Scientist: The target is a DUF3888 domain-containing protein from Paenibacillus: MIRKTIAIIFFGLLLLTPTTSAAPSEENEYSEALLTSLNPAIQNALAGYYGKPILYTEPKILMIERLHKGHLSFNVTVQVKTSVGLHNSRFGKETMTIIVTHDSQFVQKFHHEDQK

The starting nanobody, numbered sequentially along its chain, is: QVQLVESGGGLVQAGGSLRLSCAASGRSISTYVMGWFRQAQGKEREFVATISPSGNNTYYTNSVKGRFTISRDDATNTVYLQMNSLKPEDTAIYYCAAAPPGAYGLSVEEDGYAYWGQGTQVTVSS

Backbone model:
Amino acid sequence: MIRKTIAIIFFGLLLLTPTTSAAPSEENEYSEALLTSLNPAIQNALAGYYGKPILYTEPKILMIERLHKGHLSFNVTVQVKTSVGLHNSRFGKETMTIIVTHDSQFVQKFHHEDQK
Amino acid sequence: QVQLVESGGGLVQAGGSLRLSCAASGRSISTYVMGWFRQAQGKEREFVATISPSGNNTYYTNSVKGRFTISRDDATNTVYLQMNSLKPEDTAIYYCAAAPPGAYGLSVEEDGYAYWGQGTQVTVSS
């Protein structure tokens, strides 16, 4: 009887903790931490496209795809806005695909859209 | 809101040095991209230098590289521009600027900055 009660409690606790989807605020924290770690790659890609340092805002992750099952290698699609400050007419929305591995990050694709 | 007040300008001989200060108030600047611009009489305001929130990344206009150094001290909420080997063409009103909150990277563009000081005059005599 005592062993059954302990097993039920442990089984119930396991069902309530790691298998539930993260709350939206926790997913936001993971996304923000990942985006922060990608800032150097994002800045380098923007500087390469624009030929000069430029600000960006509103970074967001659109997609994360594991490239190969069993490998820690990811294709992270990130979008930022380059229209900062008081002028809205000069910049755009930048979408880039970043290959993320355990020891590197590099931008594979870059796509610019004009600000509407 | 962040308010910016520049100081340290004045008259100096060519070859001399000045250090400009930009005291920020209202908010900590620790997460802001900061910059210095200058405007000579009769000209458009031009980029001089910019610095990342961490202080680890800086960028300078070509005409001041090697002579000017931007730095920040977040404990005193202040940004500096050390100006060495000054030339008459450095004569201008110097402005401190801050990017909007939530902006990343660096900027050489005037319209990337949302908050501006009133400026301090630097005059370099030949």
């Amino acid at each position: 009887m005592i062993r059954k009660t302990i097993a039920i409690i442990f089984f119930g606790l396991l069902l309530l903790t790691p298998t539930t989807s993260a709350a939206p605020s926790e997913e936001n924290e993971y996304s923000e931490a990942l985006l922060t770690s990608l800032n150097p790659a994002i800045q380098n890609a923007l500087a390469g496209y624009y030929g000069k340092p430029i600000l960006y805002t509103e970074p967001k992750i659109l997609m994360i795809e594991r490239l190969h099952k069993g490998h820690l290698s990811f294709n992270v699609t990130v979008q930022v806005k380059t229209s900062v400050g008081l002028h809205n007419s000069r910049f755009g929305k930048e979408t880039m695909t970043i290959i993320v591995t355990h020891d590197s990050q590099f931008v594979q694709k870059f796509h610019h859209e004009d600000q509407k | 809101q962040v308010q910016l007040v520049e100081s340290g300008g004045g008259l100096v001989q060519a070859g001399g040095s000045l250090r400009l200060s930009c005291a920020a108030s209202g908010r900590s600047i620790s997460t802001y991209v900061m910059g210095w611009f200058r405007q000579a009489q009769g000209k458009e305001r031009e980029f001089v230098a910019t610095i990342s929130p961490s202080g680890n990344n800086t960028y300078y206009t070509n005409s001041v590289k090697g002579r000017f150094t931007i730095s920040r001290d977040d404990a005193t909420n202040t940004v500096y521009l050390q100006m060495n080997s000054l030339k008459p063409e450095d004569t201008a009103i110097y402005y401190c600027a801050a990017a909007p909150p939530g902006a990343y990277g660096l900027s050489v563009e005037e319209d990337g900055y949302a908050y501006w000081g009133q400026g301090t005059q630097v005059t370099v005599s030949s």

Colleague: All structures and binding effects here are computed predictions that only experiments could confirm.

Scientist: What does Y104K do in the binder's CDR3?

Colleague: Tyr104 lies against target Tyr56 and Pro59, and shares a backbone hydrogen bond with Tyr56. The replacement is predicted to diminish binding. The variant has no reliable bound position, so I can only infer that a flexible, charged lysine covers those two rings less well than an aromatic side chain. The starting design remains our reference, the best so far.

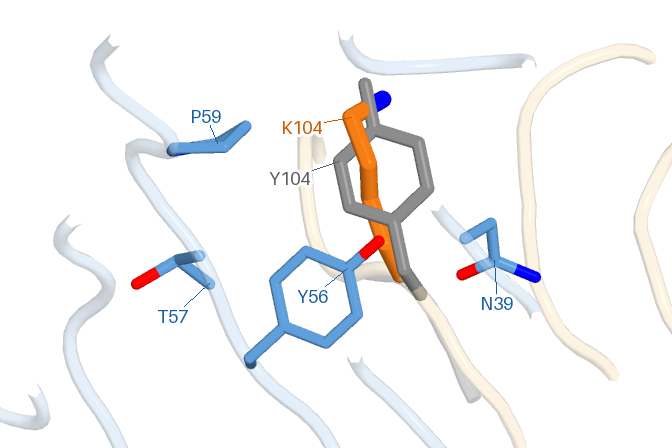
Y104K with target Asn39, Tyr56, Thr57 and Pro59, showing the old side chain in gray, the new in orange and target residues in blue. Throughout, dashed lines are the polar contacts of just the one model drawn; only those that persist from model to model count as bonds in the text.

Scientist: How about Y59I, in CDR2?

Colleague: Tyr59 rests on target Pro53. With isoleucine the predicted effect is negative, and the complex cannot be modelled with confidence. Aromatic rings stack well on proline, and a shorter, branched side chain probably cannot supply that flat face. Tyr59 stays.

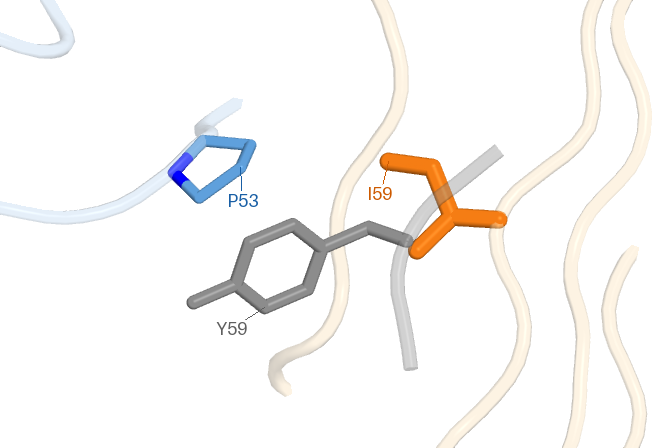
Y59I beside target Pro53.

Scientist: What happens with G105F in CDR3?

Colleague: Gly105 only grazes target Gln43, Ile54, Leu55 and Tyr56. Phenylalanine is predicted to diminish binding greatly, and no dependable placement emerges. Both neighbouring binder residues form backbone hydrogen bonds with the target, so there may be no room for a ring between them.

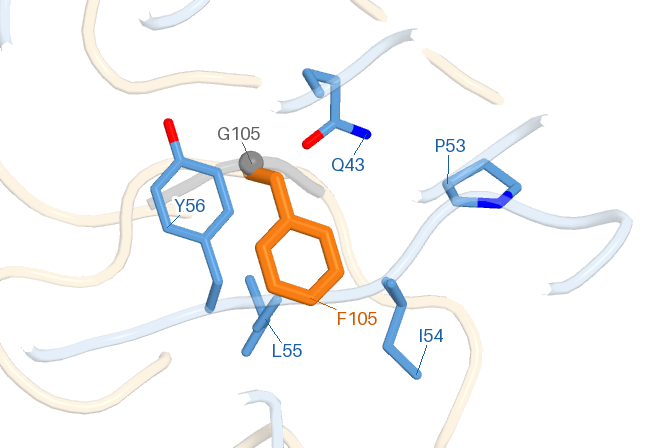
G105F laid onto the reference pose, with target Gln43, Pro53, Ile54, Leu55 and Tyr56.

Scientist: And S107R, further along that loop?

Colleague: Ser107 sits against target Leu55. The predicted effect is strongly negative. The new contacts are uncertain, but a long, charged arginine plausibly fits poorly where a small residue meets a hydrophobic one.

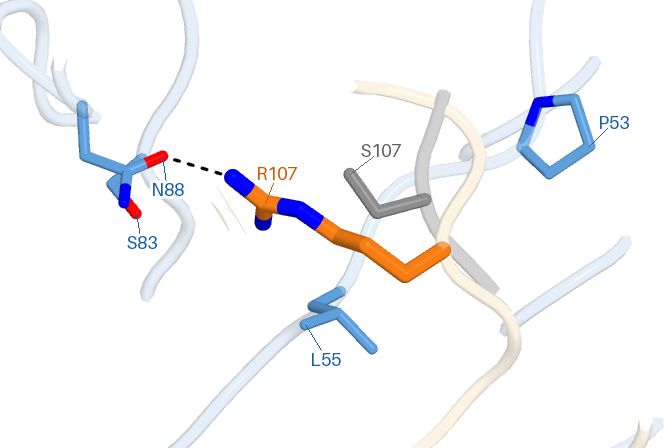
S107R with target Pro53, Leu55, Ser83 and Asn88.

Scientist: What about V108M next door?

Colleague: Val108 touches target Pro53, as binder Tyr59 does. Methionine is predicted to diminish binding, so the reference is unchanged. Without a trustworthy pose, my guess is that compact valine fits this spot better than a longer, more flexible hydrophobic chain.

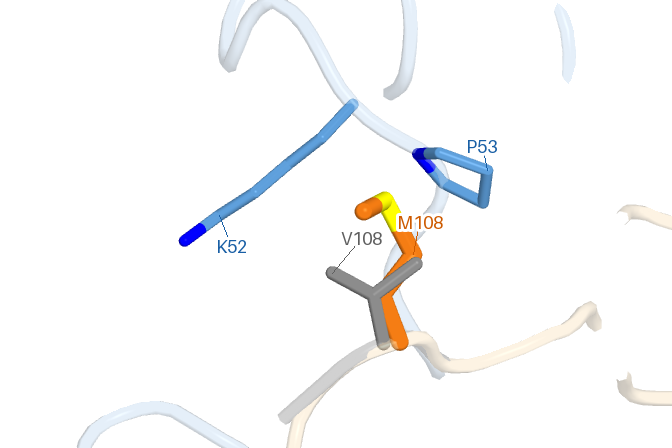
V108M near target Lys52 and Pro53.

Scientist: Suppose G102F, Y104F and G105I come together in CDR3.

Colleague: Gly102 brushes target Tyr56 and Thr57, Tyr104 covers Tyr56 and Pro59, and Gly105 skims Gln43 and Ile54 through Tyr56. Together the replacements are predicted to diminish binding sharply. No convincing complex results, and the blame cannot be divided. Losing Gly105 is a reasonable suspect given G105F, so this says little about phenylalanine at 104.

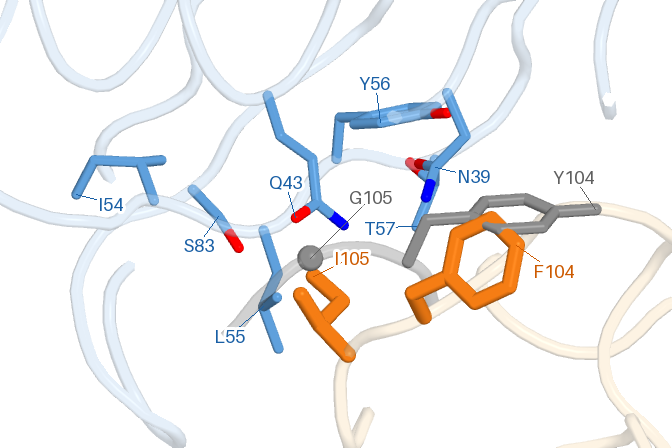
Y104F and G105I with target residues including Gln43, Ile54, Leu55 and Tyr56.

Scientist: What does S52G do in CDR2?

Colleague: Ser52 has no consistent contact with the target. The replacement is predicted to boost binding, and this variant becomes the reference. Gly52 makes no lasting contact either, but binder Asn57 gains a hydrogen bond to Gln43, on a target helix. Glycine may let CDR2 settle differently, which would make the benefit indirect.

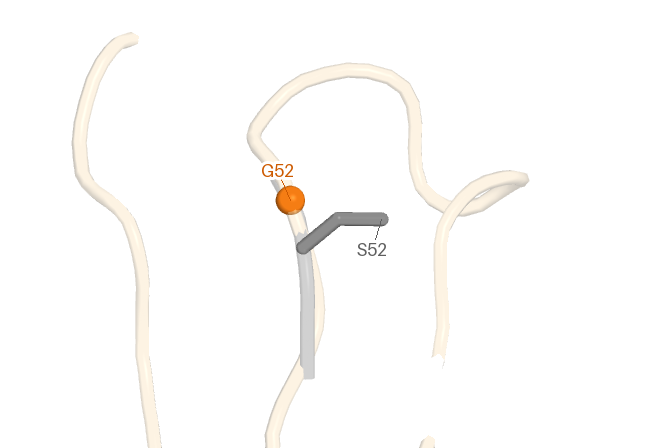
S52G, with no target residue close enough to be drawn.

Scientist: On that background, how do A99V, G105H and L106Y fare?

Colleague: All are in CDR3. Ala99 lightly touches target Leu55, while Gly105 grazes Asn39, Gln43 and Ile54 through Tyr56. Leu106 pairs its backbone with those of target Ile54 and Leu55. The predicted effect is large and negative, leaving the binding geometry unresolved. Each replacement adds bulk, which could disrupt that close backbone pairing, though none is isolated here.

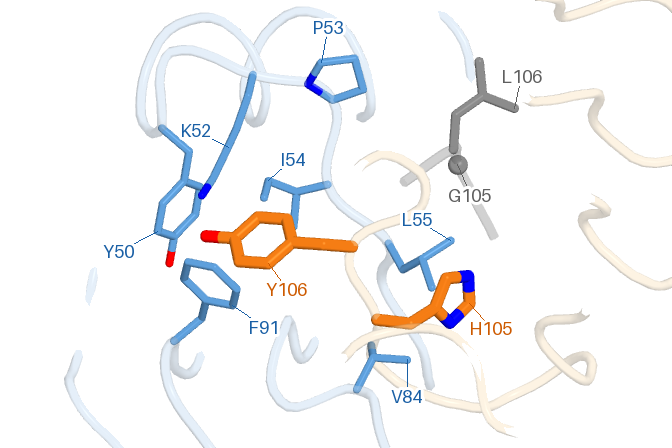
L106Y and G105H laid onto the reference pose, with target residues including Lys52, Pro53, Ile54 and Leu55.

Scientist: What about S28T in CDR1, with E109D and G112D in CDR3?

Colleague: Ser28 has no regular target partner, Glu109 lies against target Lys52 and forms a salt bridge with it, and Gly112 just reaches target Leu55. The predicted effect is positive, so all three enter the reference. Thr28 still has no partner, and Asp109 keeps the salt bridge with less packing. Asp112 now rests against Leu55 and hydrogen-bonds to target Asn88, while binder Asp111 gains packing with target His87 and a hydrogen bond to its backbone. Closer engagement of that target loop may explain the gain, but no single replacement can take the credit.

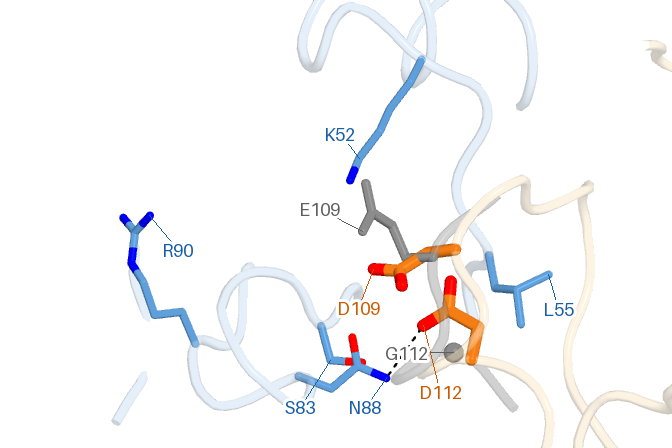
E109D and G112D with target Lys52, Leu55, Ser83, Asn88 and Arg90.

Scientist: Back in CDR2, what comes of N57Y?

Colleague: Asn57 makes the hydrogen bond to target Gln43. Predicted binding is essentially unchanged, and the reference keeps asparagine. Tyr57 gives up that bond and leans on target Pro40 instead, so a polar contact seems to be traded for a nonpolar one of similar worth.

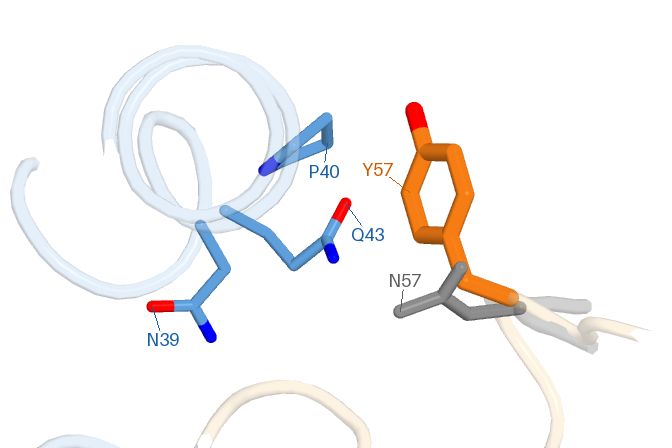
N57Y with target Asn39, Pro40 and Gln43.

Scientist: And the combination of Y59I, V108A and D112R?

Colleague: Tyr59 and Val108 both meet target Pro53, and Asp112 contacts target Leu55 and Asn88. This variant is predicted to diminish binding severely, and it cannot be placed reliably. Y59I is already unfavorable alone. Trimming Val108 may uncover Pro53 further, and a large residue of opposite charge at 112 may add to the cost.

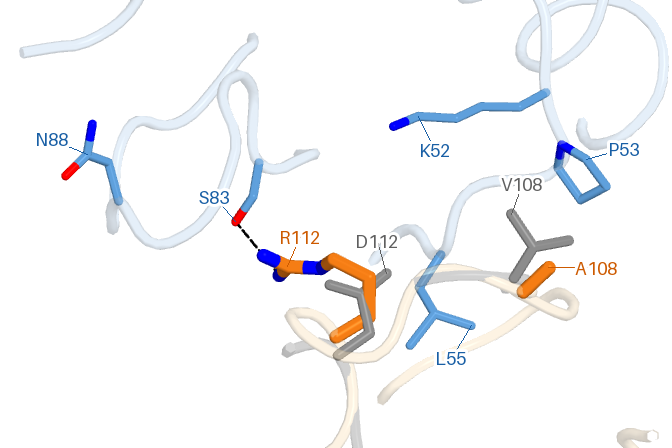
D112R and V108A with target Lys52, Pro53, Leu55, Ser83 and Asn88.

Scientist: What does G105H do by itself?

Colleague: Gly105 still makes only glancing contact with target Gln43 and Ile54 through Tyr56. The predicted effect is strongly negative, with no credible bound arrangement. Histidine could therefore account for much of the loss in the earlier variant containing it. A polar ring seems no easier to accommodate than a nonpolar one.

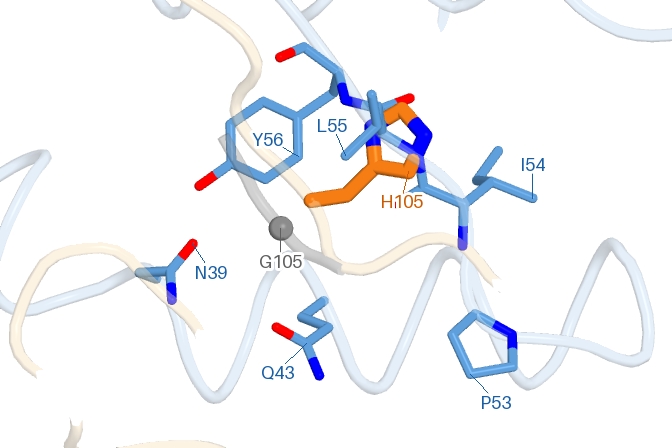
G105H laid onto the reference pose, with target residues including Asn39, Gln43, Ile54 and Tyr56.

Scientist: And G105L, which has no ring?

Colleague: It replaces the same glycine, next to target Gln43 and Ile54 through Tyr56. Leucine is predicted to diminish binding greatly, and its contacts cannot be assigned. With three different side chains faring alike, the likely requirement is either very little bulk or a backbone shape that glycine adopts most easily. Sparse contacts need not mean spare room.

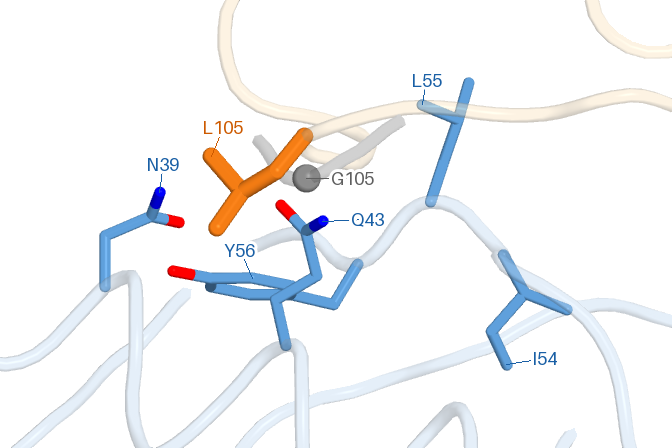
G105L laid onto the reference pose, with target Asn39, Gln43, Ile54, Leu55 and Tyr56.

Scientist: How does D112S compare with the reference?

Colleague: Asp112 touches target Leu55 and hydrogen-bonds to Asn88. The predicted effect is about neutral, so aspartate stays. Ser112 keeps the Leu55 contact but loses the hydrogen bond, while binder Ser107 picks up contact with target Ile54. Apparently neither the negative charge nor that bond is essential, although the added packing may compensate.

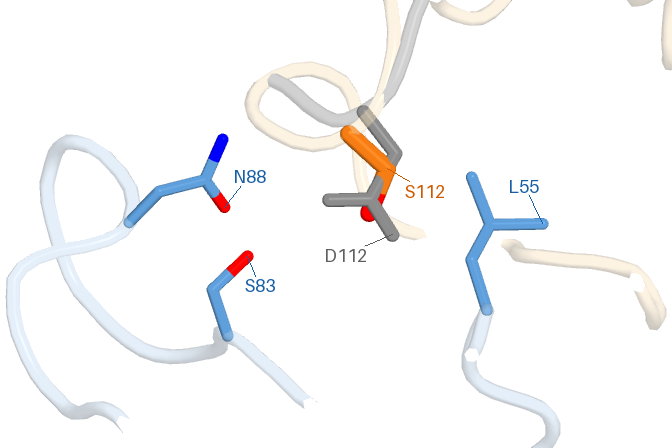
D112S with target Leu55, Ser83 and Asn88.

Scientist: What about Y104W?

Colleague: Tyr104 has its ring against target Tyr56 and Pro59, and its backbone bonded to Tyr56. Tryptophan is predicted to boost binding and joins the reference. It preserves those contacts and also reaches Leu35 and Thr36 on a target helix, though binder Asp111 loses its packing with target His87. The larger ring system probably buries more nonpolar surface, which also fits the loss predicted for lysine.

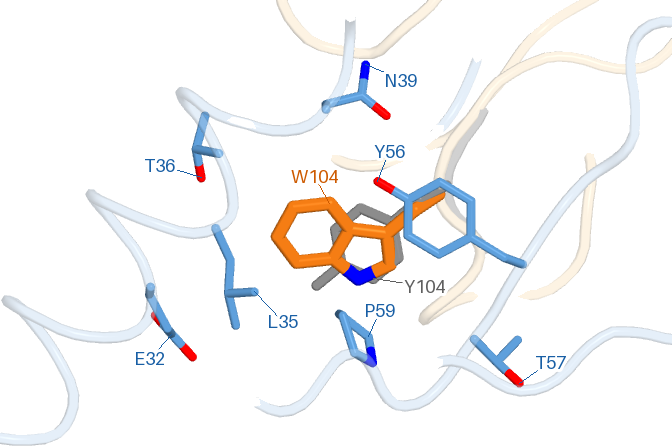
Y104W with target residues including Leu35, Thr36, Tyr56 and Pro59.

Scientist: What happens with S107A?

Colleague: Ser107 lies against target Leu55. For alanine the predicted effect is negative, so serine is kept. Ala107 still touches Leu55, and binder Trp104 even adds contact with target Asn39, so the contacts do not explain the result. Considering arginine too, the position may need both small size and a hydroxyl, perhaps to support the loop's shape.

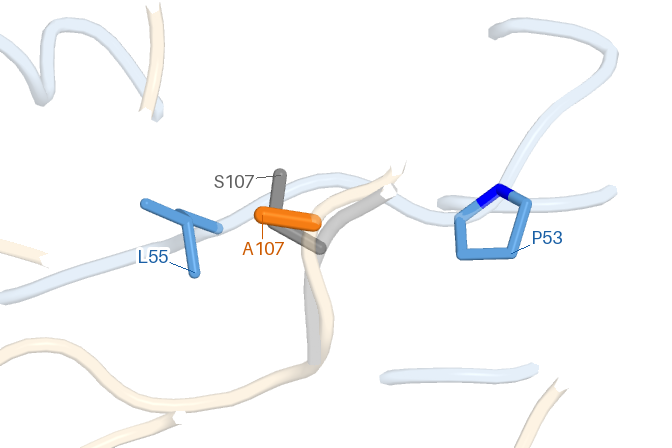
S107A beside target Pro53 and Leu55.

Scientist: Which design comes out best overall?

Colleague: The one carrying S28T, S52G, Y104W, E109D and G112D. Together they are predicted to boost binding greatly over the start, with moderate confidence in the modelled interface. Its sequence is: QVQLVESGGGLVQAGGSLRLSCAASGRTISTYVMGWFRQAQGKEREFVATIGPSGNNTYYTNSVKGRFTISRDDATNTVYLQMNSLKPEDTAIYYCAAAPPGAWGLSVDEDDYAYWGQGTQVTVSS

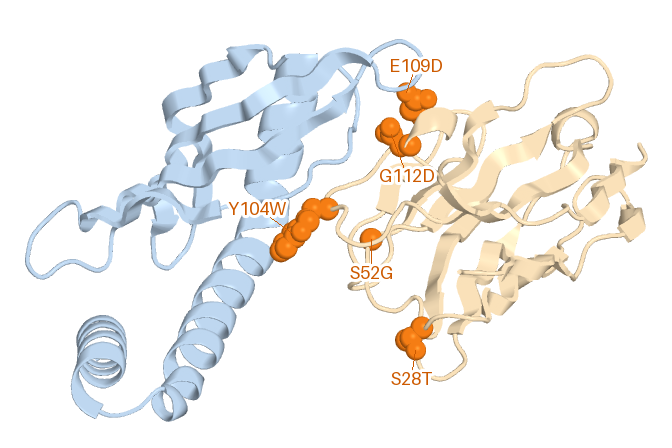
The whole final complex, with the target in pale blue, the binder in pale orange and side chains that differ from the start as orange spheres.

Scientist: So what does this target want from a binder?

Colleague: The predictions favor a CDR3 that runs closely along the target loop from Lys52 to Tyr56. Binder Trp104 and Leu106 hold it through backbone hydrogen bonds, with glycine between them. Position 104 does best with a broad aromatic side chain, spanning from target Tyr56 and Pro59 to Leu35 and Thr36.

Target Leu55 is surrounded by binder Val33, Ala103, Ser107 and Asp112. Serine is preferred at 107, while aspartate or serine serves at 112. Target Pro53 is best matched by aromatic Tyr59 and compact Val108, and an acidic residue at binder position 109 pairs with target Lys52. Binder Asp111 and Asp112 add hydrogen bonds to target Asn88. In CDR2, glycine is favored at 52, and 57 accepts asparagine or tyrosine.

Above all, the predictions argue against bulk at binder position 105 and arginine at 107. They also disfavor lysine at 104, isoleucine at 59, methionine at 108 and alanine at 107.